A binding site made of a helix and the strands beside it, with hydrophobic side chains, histidines and both kinds of charge close together, poses a mixed chemical problem: a partner must cover the apolar surface without stranding polar groups. The site considered here belonged to a PH domain-containing protein from Bacillaceae, and the binder was a 120-residue nanobody. All structures and binding outcomes came from computational prediction, and none was measured.

Target sequence: MLISHPYIKVNRKIMNNEQHLIEIEENLVLYKDKVISASDYFHLQDVLDMSFKSISGDSGFLYLHTNRGVFSFHTKTNPVEFIHFYHHLKEKR

Starting nanobody: QVQLQESGGGLVQAGGSLRLSCAASGRTDSIALFAWFRQTPGKEREFVAAIGMKSGTTLYADSVKGRLTISRGNAKNTVSLQMNVLKPDDTAVYYCAAYVYSNGRTYRYWGQGTQVTVSS

Residues were numbered sequentially along each chain, not by an antibody scheme. In the starting model, the nanobody's CDR2 hydrogen-bonded to target E81, CDR1 and CDR3 flanked target H84, and framework residues reached target H88 and R93. Each mutant was made from, and compared with, the best nanobody so far, called the working design.

The first mutant combined A32N in CDR1 with Y101F in CDR3, and its expected binding was weaker than that of the starting design. Binder A32 had grazed target V80, E81 and H84, while Y101 had packed against target F52, V80, I83 and H84 and hydrogen-bonded to the F52 backbone. Phenylalanine lacks the hydroxyl, and asparagine is larger and more polar than alanine, but the mutant could not be placed reliably and neither change could be singled out.

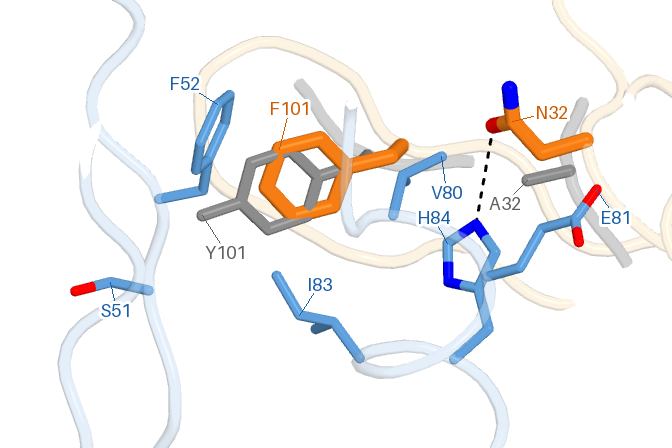
Y101F and A32N near target F52, V80, E81, I83 and H84, with old side chains in gray, new ones in orange and target residues in blue. The close-ups each come from a single predicted structure, whose polar contacts are dashed; the discussion ignores those that don't recur across predictions.

The mutant with G52R in CDR2 and R108W in CDR3 was predicted to bind less avidly than the working design. Binder G52 had lain at the edge of target E81 and F85, and R108 had formed a salt bridge with target E91. No dependable complex emerged. Added bulk at 52, lost charge at 108, or both could have been responsible.

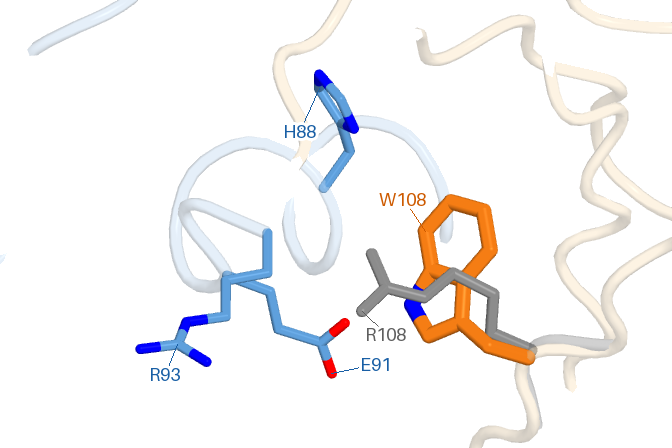
R108W overlaid on the earlier design's pose, with target H88, E91 and R93.

Taken together, L33Y in CDR1 and G52E appeared to disfavor binding in the prediction. Binder L33 had rested on target H84 and F85. Tyrosine might have crowded that contact, and glutamate might have been repelled by target E81, but the binding geometry was too uncertain to tell.

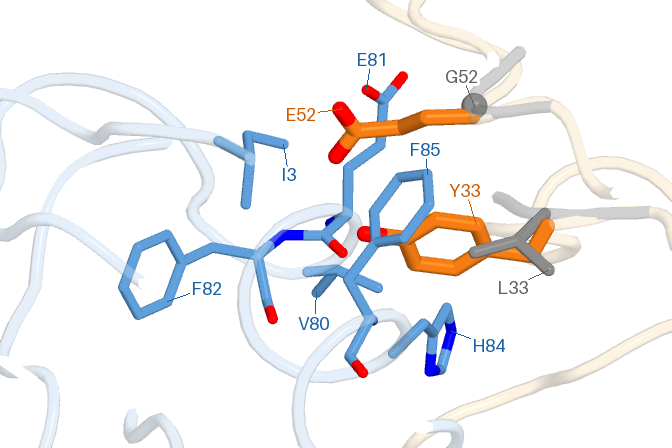
L33Y and G52E overlaid on the earlier design's pose, near target E81, H84 and F85.

The binder bearing L33Y and the CDR2 change K54N was predicted to engage the target less tightly than the working design. Binder K54 had lain against target E81 and hydrogen-bonded to it through the backbone. Again no reliable arrangement was found. The recurrence of Y33 cast suspicion on it, although it was never tested alone.

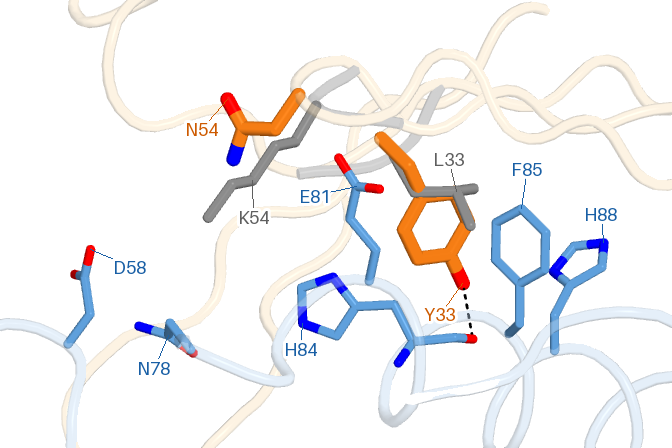
L33Y and K54N near target E81, H84, F85 and H88.

For the L33I mutant, binding was expected to be stronger, and it became the working design. Isoleucine kept leucine's contacts with target H84 and F85. Binder A32 gained packing on target V80, and L59 on target L89, whereas Y99 lost its hydrogen bond to target H88, and Y101 lost its hold on target I83 and the F52 backbone. The β-branched side chain may have seated the loop better, though this mixed exchange offered no clear explanation.

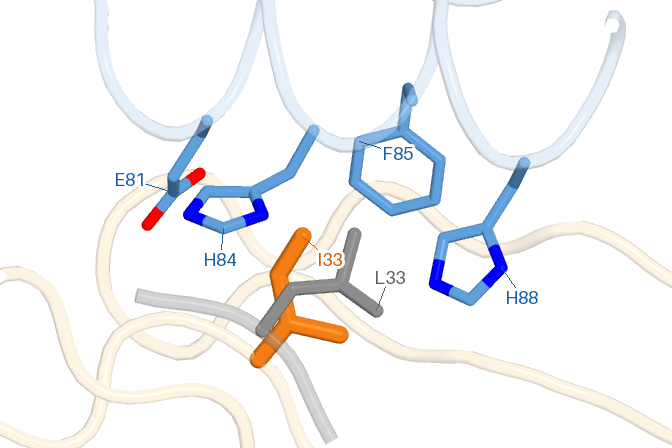
L33I beside target E81, H84, F85 and H88.

Adding I31G in CDR1 and T106Y in CDR3 gave a mutant predicted to bind far more avidly, and both changes were carried forward. Binder I31 had made no consistent contact, and glycine only brushed target E81 and H84. Where T106 had packed on target H84 alone, tyrosine spread across I83, H84 and H87. Binder D29 gained a hydrogen bond to target H84 and framework F37 met target K92 and R93, while some packing by binder A32, T57 and L59 disappeared. Broader aromatic cover and a more flexible CDR1 were both plausible contributors.

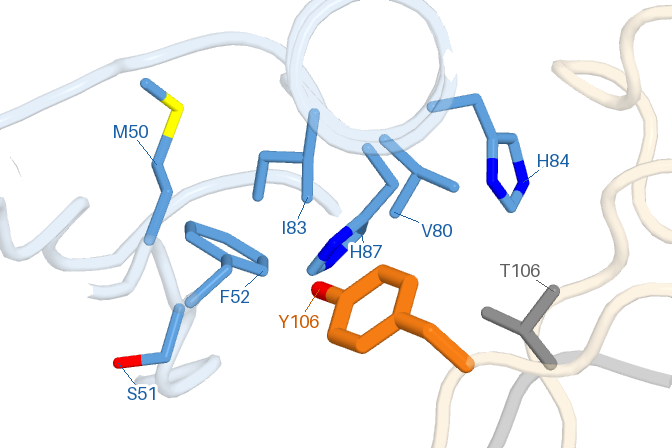
T106Y with target I83, H84 and H87 and neighboring residues.

On its own, G52R appeared in the prediction to disfavor binding strongly. The glycine had sat just off target E81 and F85, and with arginine there the complex could not be modelled with confidence. As both arginine and glutamate had featured in poorer mutants, lack of room seemed a likelier cause than charge.

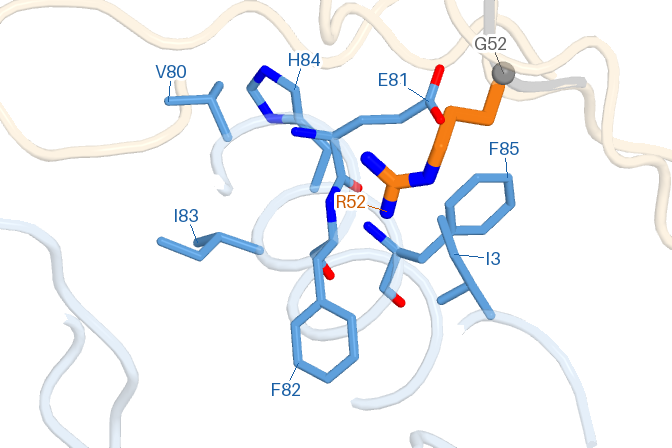
G52R overlaid on the earlier design's pose, near target E81, H84 and F85.

The binder bearing L59D in CDR2 was predicted to engage the target more tightly and became the working design. Leucine had packed against target L2 and K32. Aspartate retained the L2 contact, formed salt bridges with target K32 and K92, and hydrogen-bonded to target H88. Binder Y99 gave up a hydrogen bond to H88 and gained packing on target H87. A carboxylate apparently suited this lysine-flanked patch better than a hydrocarbon.

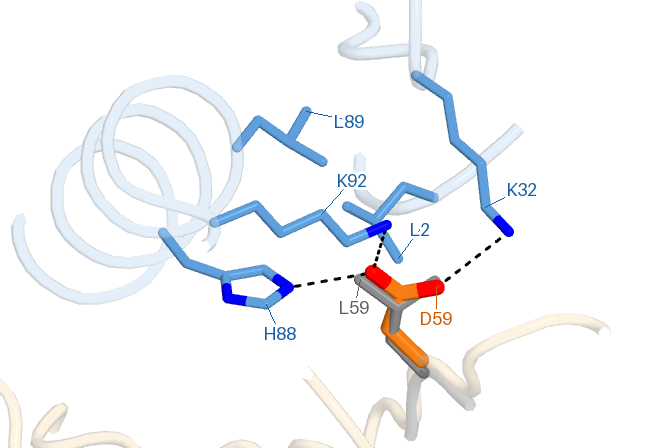
L59D among target L2, K32, H88, L89 and K92.

With D59T and R108H together, expected binding was much weaker than the working design's. Threonine kept only the target L2 contact, forfeiting the salt bridges and the bond to H88. Binder R108 had paired with target E91 and hydrogen-bonded to the backbone of E91 and R93, whereas histidine managed just a hydrogen bond to E91. Each change removed ionic contacts, so the penalty could not be apportioned.

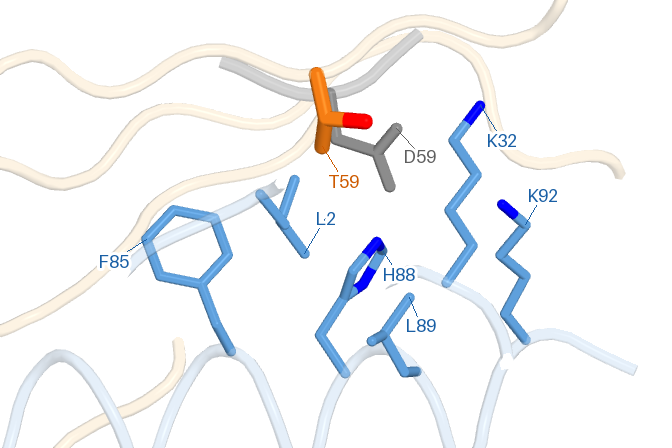
D59T among target L2, K32, H88 and K92.

The G31V and D59Y mutant was predicted to bind far less avidly. Valine lacked even glycine's light contact with the target. Tyrosine lay against target L2, F85, H88 and L89 but surrendered the salt bridges, the binder shifted, and its D29 lost the bond to target H84. The added packing evidently did not compensate, though either change might have driven the decline.

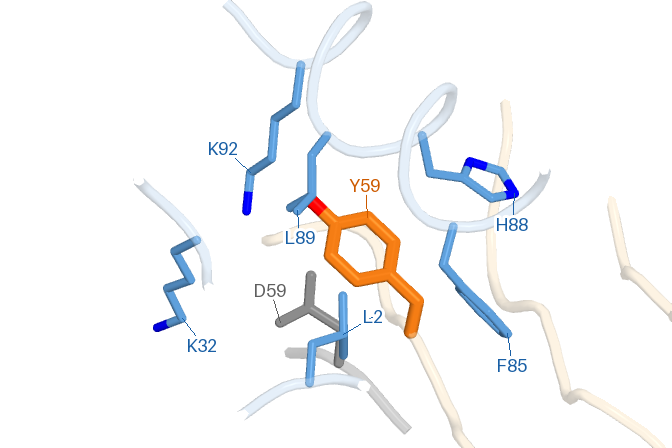
D59Y among target L2, K32, F85, H88, L89 and K92.

By itself, S55Y in CDR2 appeared to be strongly unfavorable for predicted binding. Serine had hydrogen-bonded to target E81 through both its hydroxyl and its backbone. Tyrosine merely lay against E81, and the backbone bond from binder K54 vanished too. New bonds from binder Y60 to target K32 and from binder Y99 to target H88 did not offset this, suggesting that the loop's close fit around the carboxylate mattered more.

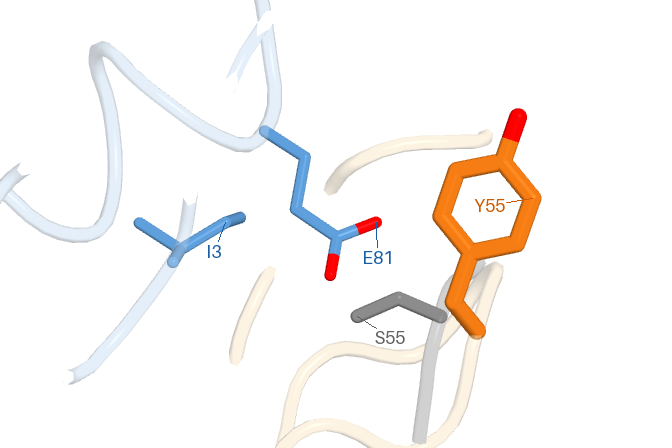
S55Y beside target I3 and E81.

The binder bearing V100Y and R108K, both in CDR3, was modelled as engaging the target much less tightly. Position 100 only skimmed target H84 with either side chain. Lysine preserved the salt bridge to target E91 but not arginine's bonds to the target backbone, and binder D29 and F37 lost contact with target H84 and R93, respectively. This hinted that charge alone was insufficient at 108, although V100Y could also have contributed.

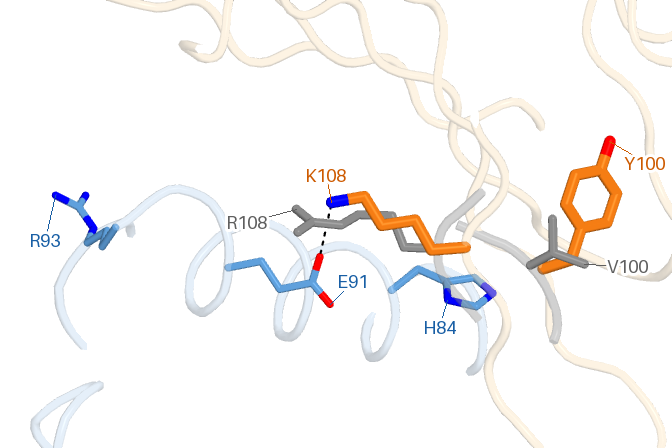
R108K and V100Y with target H84, E91 and R93.

For T58D in CDR2, binding was expected to be weaker than the working design's. Threonine and aspartate alike made only marginal contact with target L2, and the contacts did not account for the decline.

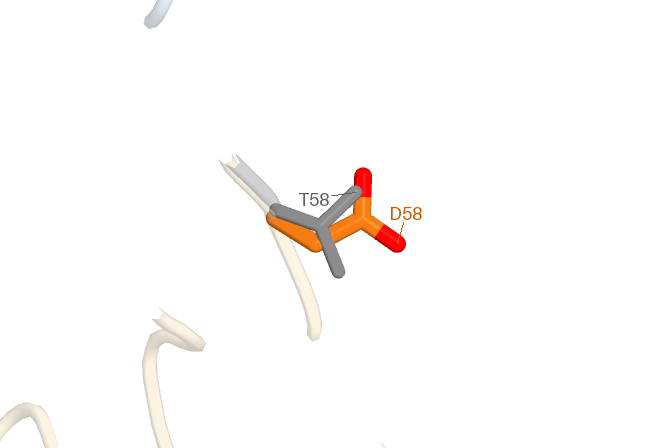
T58D, with no target residue close enough to be drawn.

The S55E mutant was predicted to bind far less avidly, and it yielded no trustworthy complex. The hydroxyl that had bonded to target E81 was replaced by a longer side chain unable to donate that bond, and like-charge repulsion may have added to the cost.

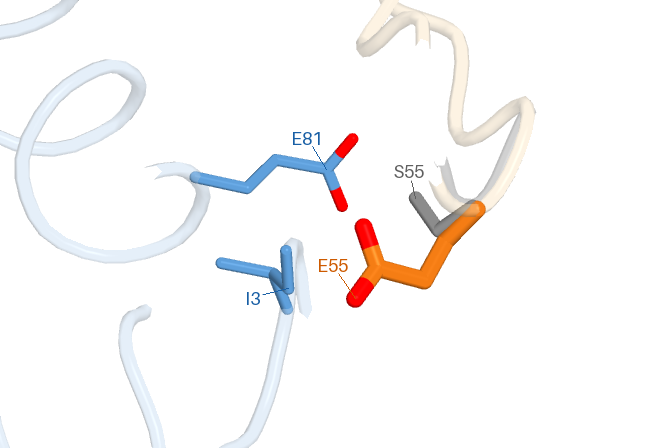
S55E overlaid on the earlier design's pose, with target I3 and E81.

Alone, S55K also appeared to disfavor predicted binding strongly. Lysine kept the backbone bond to target E81, packed against that residue and reached the backbone of target S4, but neither reproduced serine's side-chain bond nor formed a salt bridge. Packing by binder I33, F37 and Y99 also thinned. With aromatic, acidic and basic replacements all faring badly, the position seemed to need a short hydrogen-bond donor.

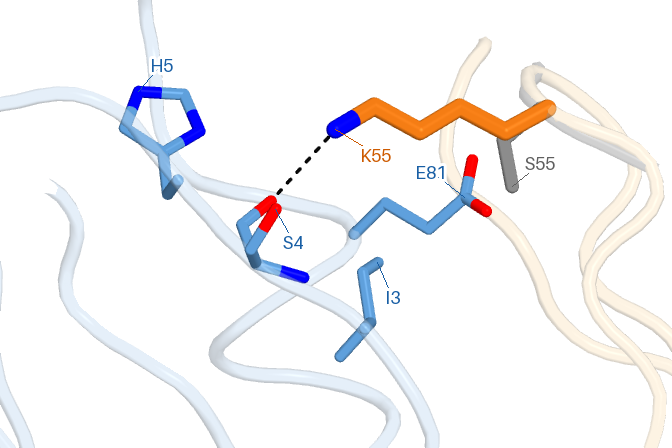
S55K near target I3, S4, H5 and E81.

The binder bearing I51F in CDR2 was predicted to engage the target about as tightly as the working design, which was retained. Both side chains stayed at the fringe of target F85, so the ring added no packing, and binder I33 lost its contact with target H88 at no evident cost.

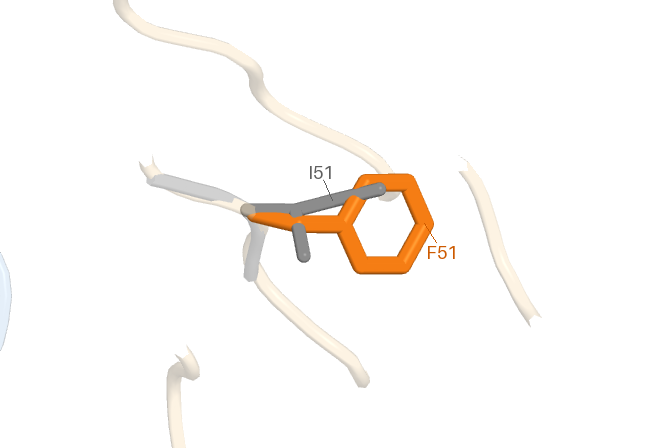
I51F, with no target residue near enough to be shown.

For T58L, expected binding was on par with the working design's, and the change was not kept. Leucine, like threonine, scarcely reached target L2. A like-charge approach between binder K65 and target K32 disappeared without discernible benefit. This peripheral position thus tolerated leucine better than aspartate.

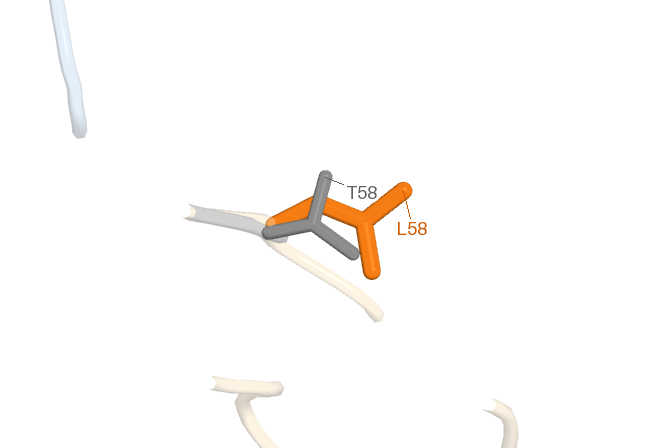
T58L, shown without target residues because none lay close enough.

The R108F mutant was predicted to bind far less avidly and could not be positioned convincingly on the target. Phenylalanine could supply neither the salt bridge to target E91 nor the bonds to the backbone of E91 and R93. Together with the tryptophan, histidine and lysine mutants, this isolated change pointed to a need for arginine's guanidinium group.

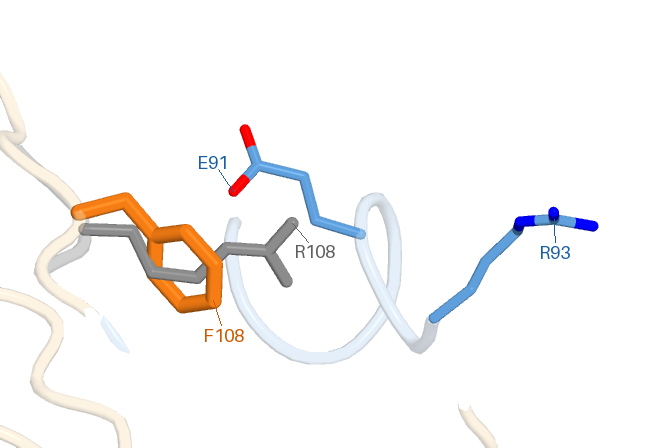
R108F overlaid on the earlier design's pose, with target E91 and R93.

The best design overall carried I31G, L33I, L59D and T106Y. It was predicted to bind far better than the starting nanobody, with a confidently modelled interface.

Final nanobody: QVQLQESGGGLVQAGGSLRLSCAASGRTDSGAIFAWFRQTPGKEREFVAAIGMKSGTTDYADSVKGRLTISRGNAKNTVSLQMNVLKPDDTAVYYCAAYVYSNGRYYRYWGQGTQVTVSS

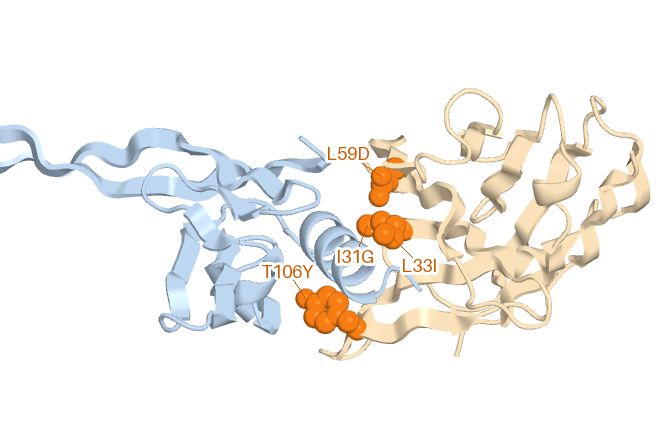
The final complex, with the target in pale blue, the binder in pale orange and the side chains that differ from the start as orange spheres.

The predictions favored a binder that covered the target helix with hydrophobic side chains and answered the charges around it. Isoleucine at binder position 33 lay on target H84, F85 and H88, and tyrosines at 99, 101 and 106 together covered V80, I83, H84, H87 and H88, with framework F37 and F47 extending the contact toward K92 and R93. Tyrosine 106 was favored jointly with glycine 31. The polar anchors were serine 55 and the neighboring backbone for target E81, aspartate 59 for target K32, H88 and K92, and arginine 108 for target E91 and the adjacent backbone.

The predictions argued against long side chains at binder positions 52 and 55, replacement of arginine 108, and aspartate at 58. On evidence from combined changes only, they also discouraged tyrosine at 33 and loss of the carboxylate at 59. Larger hydrophobic residues at the peripheral positions 51 and 58 brought no predicted gain.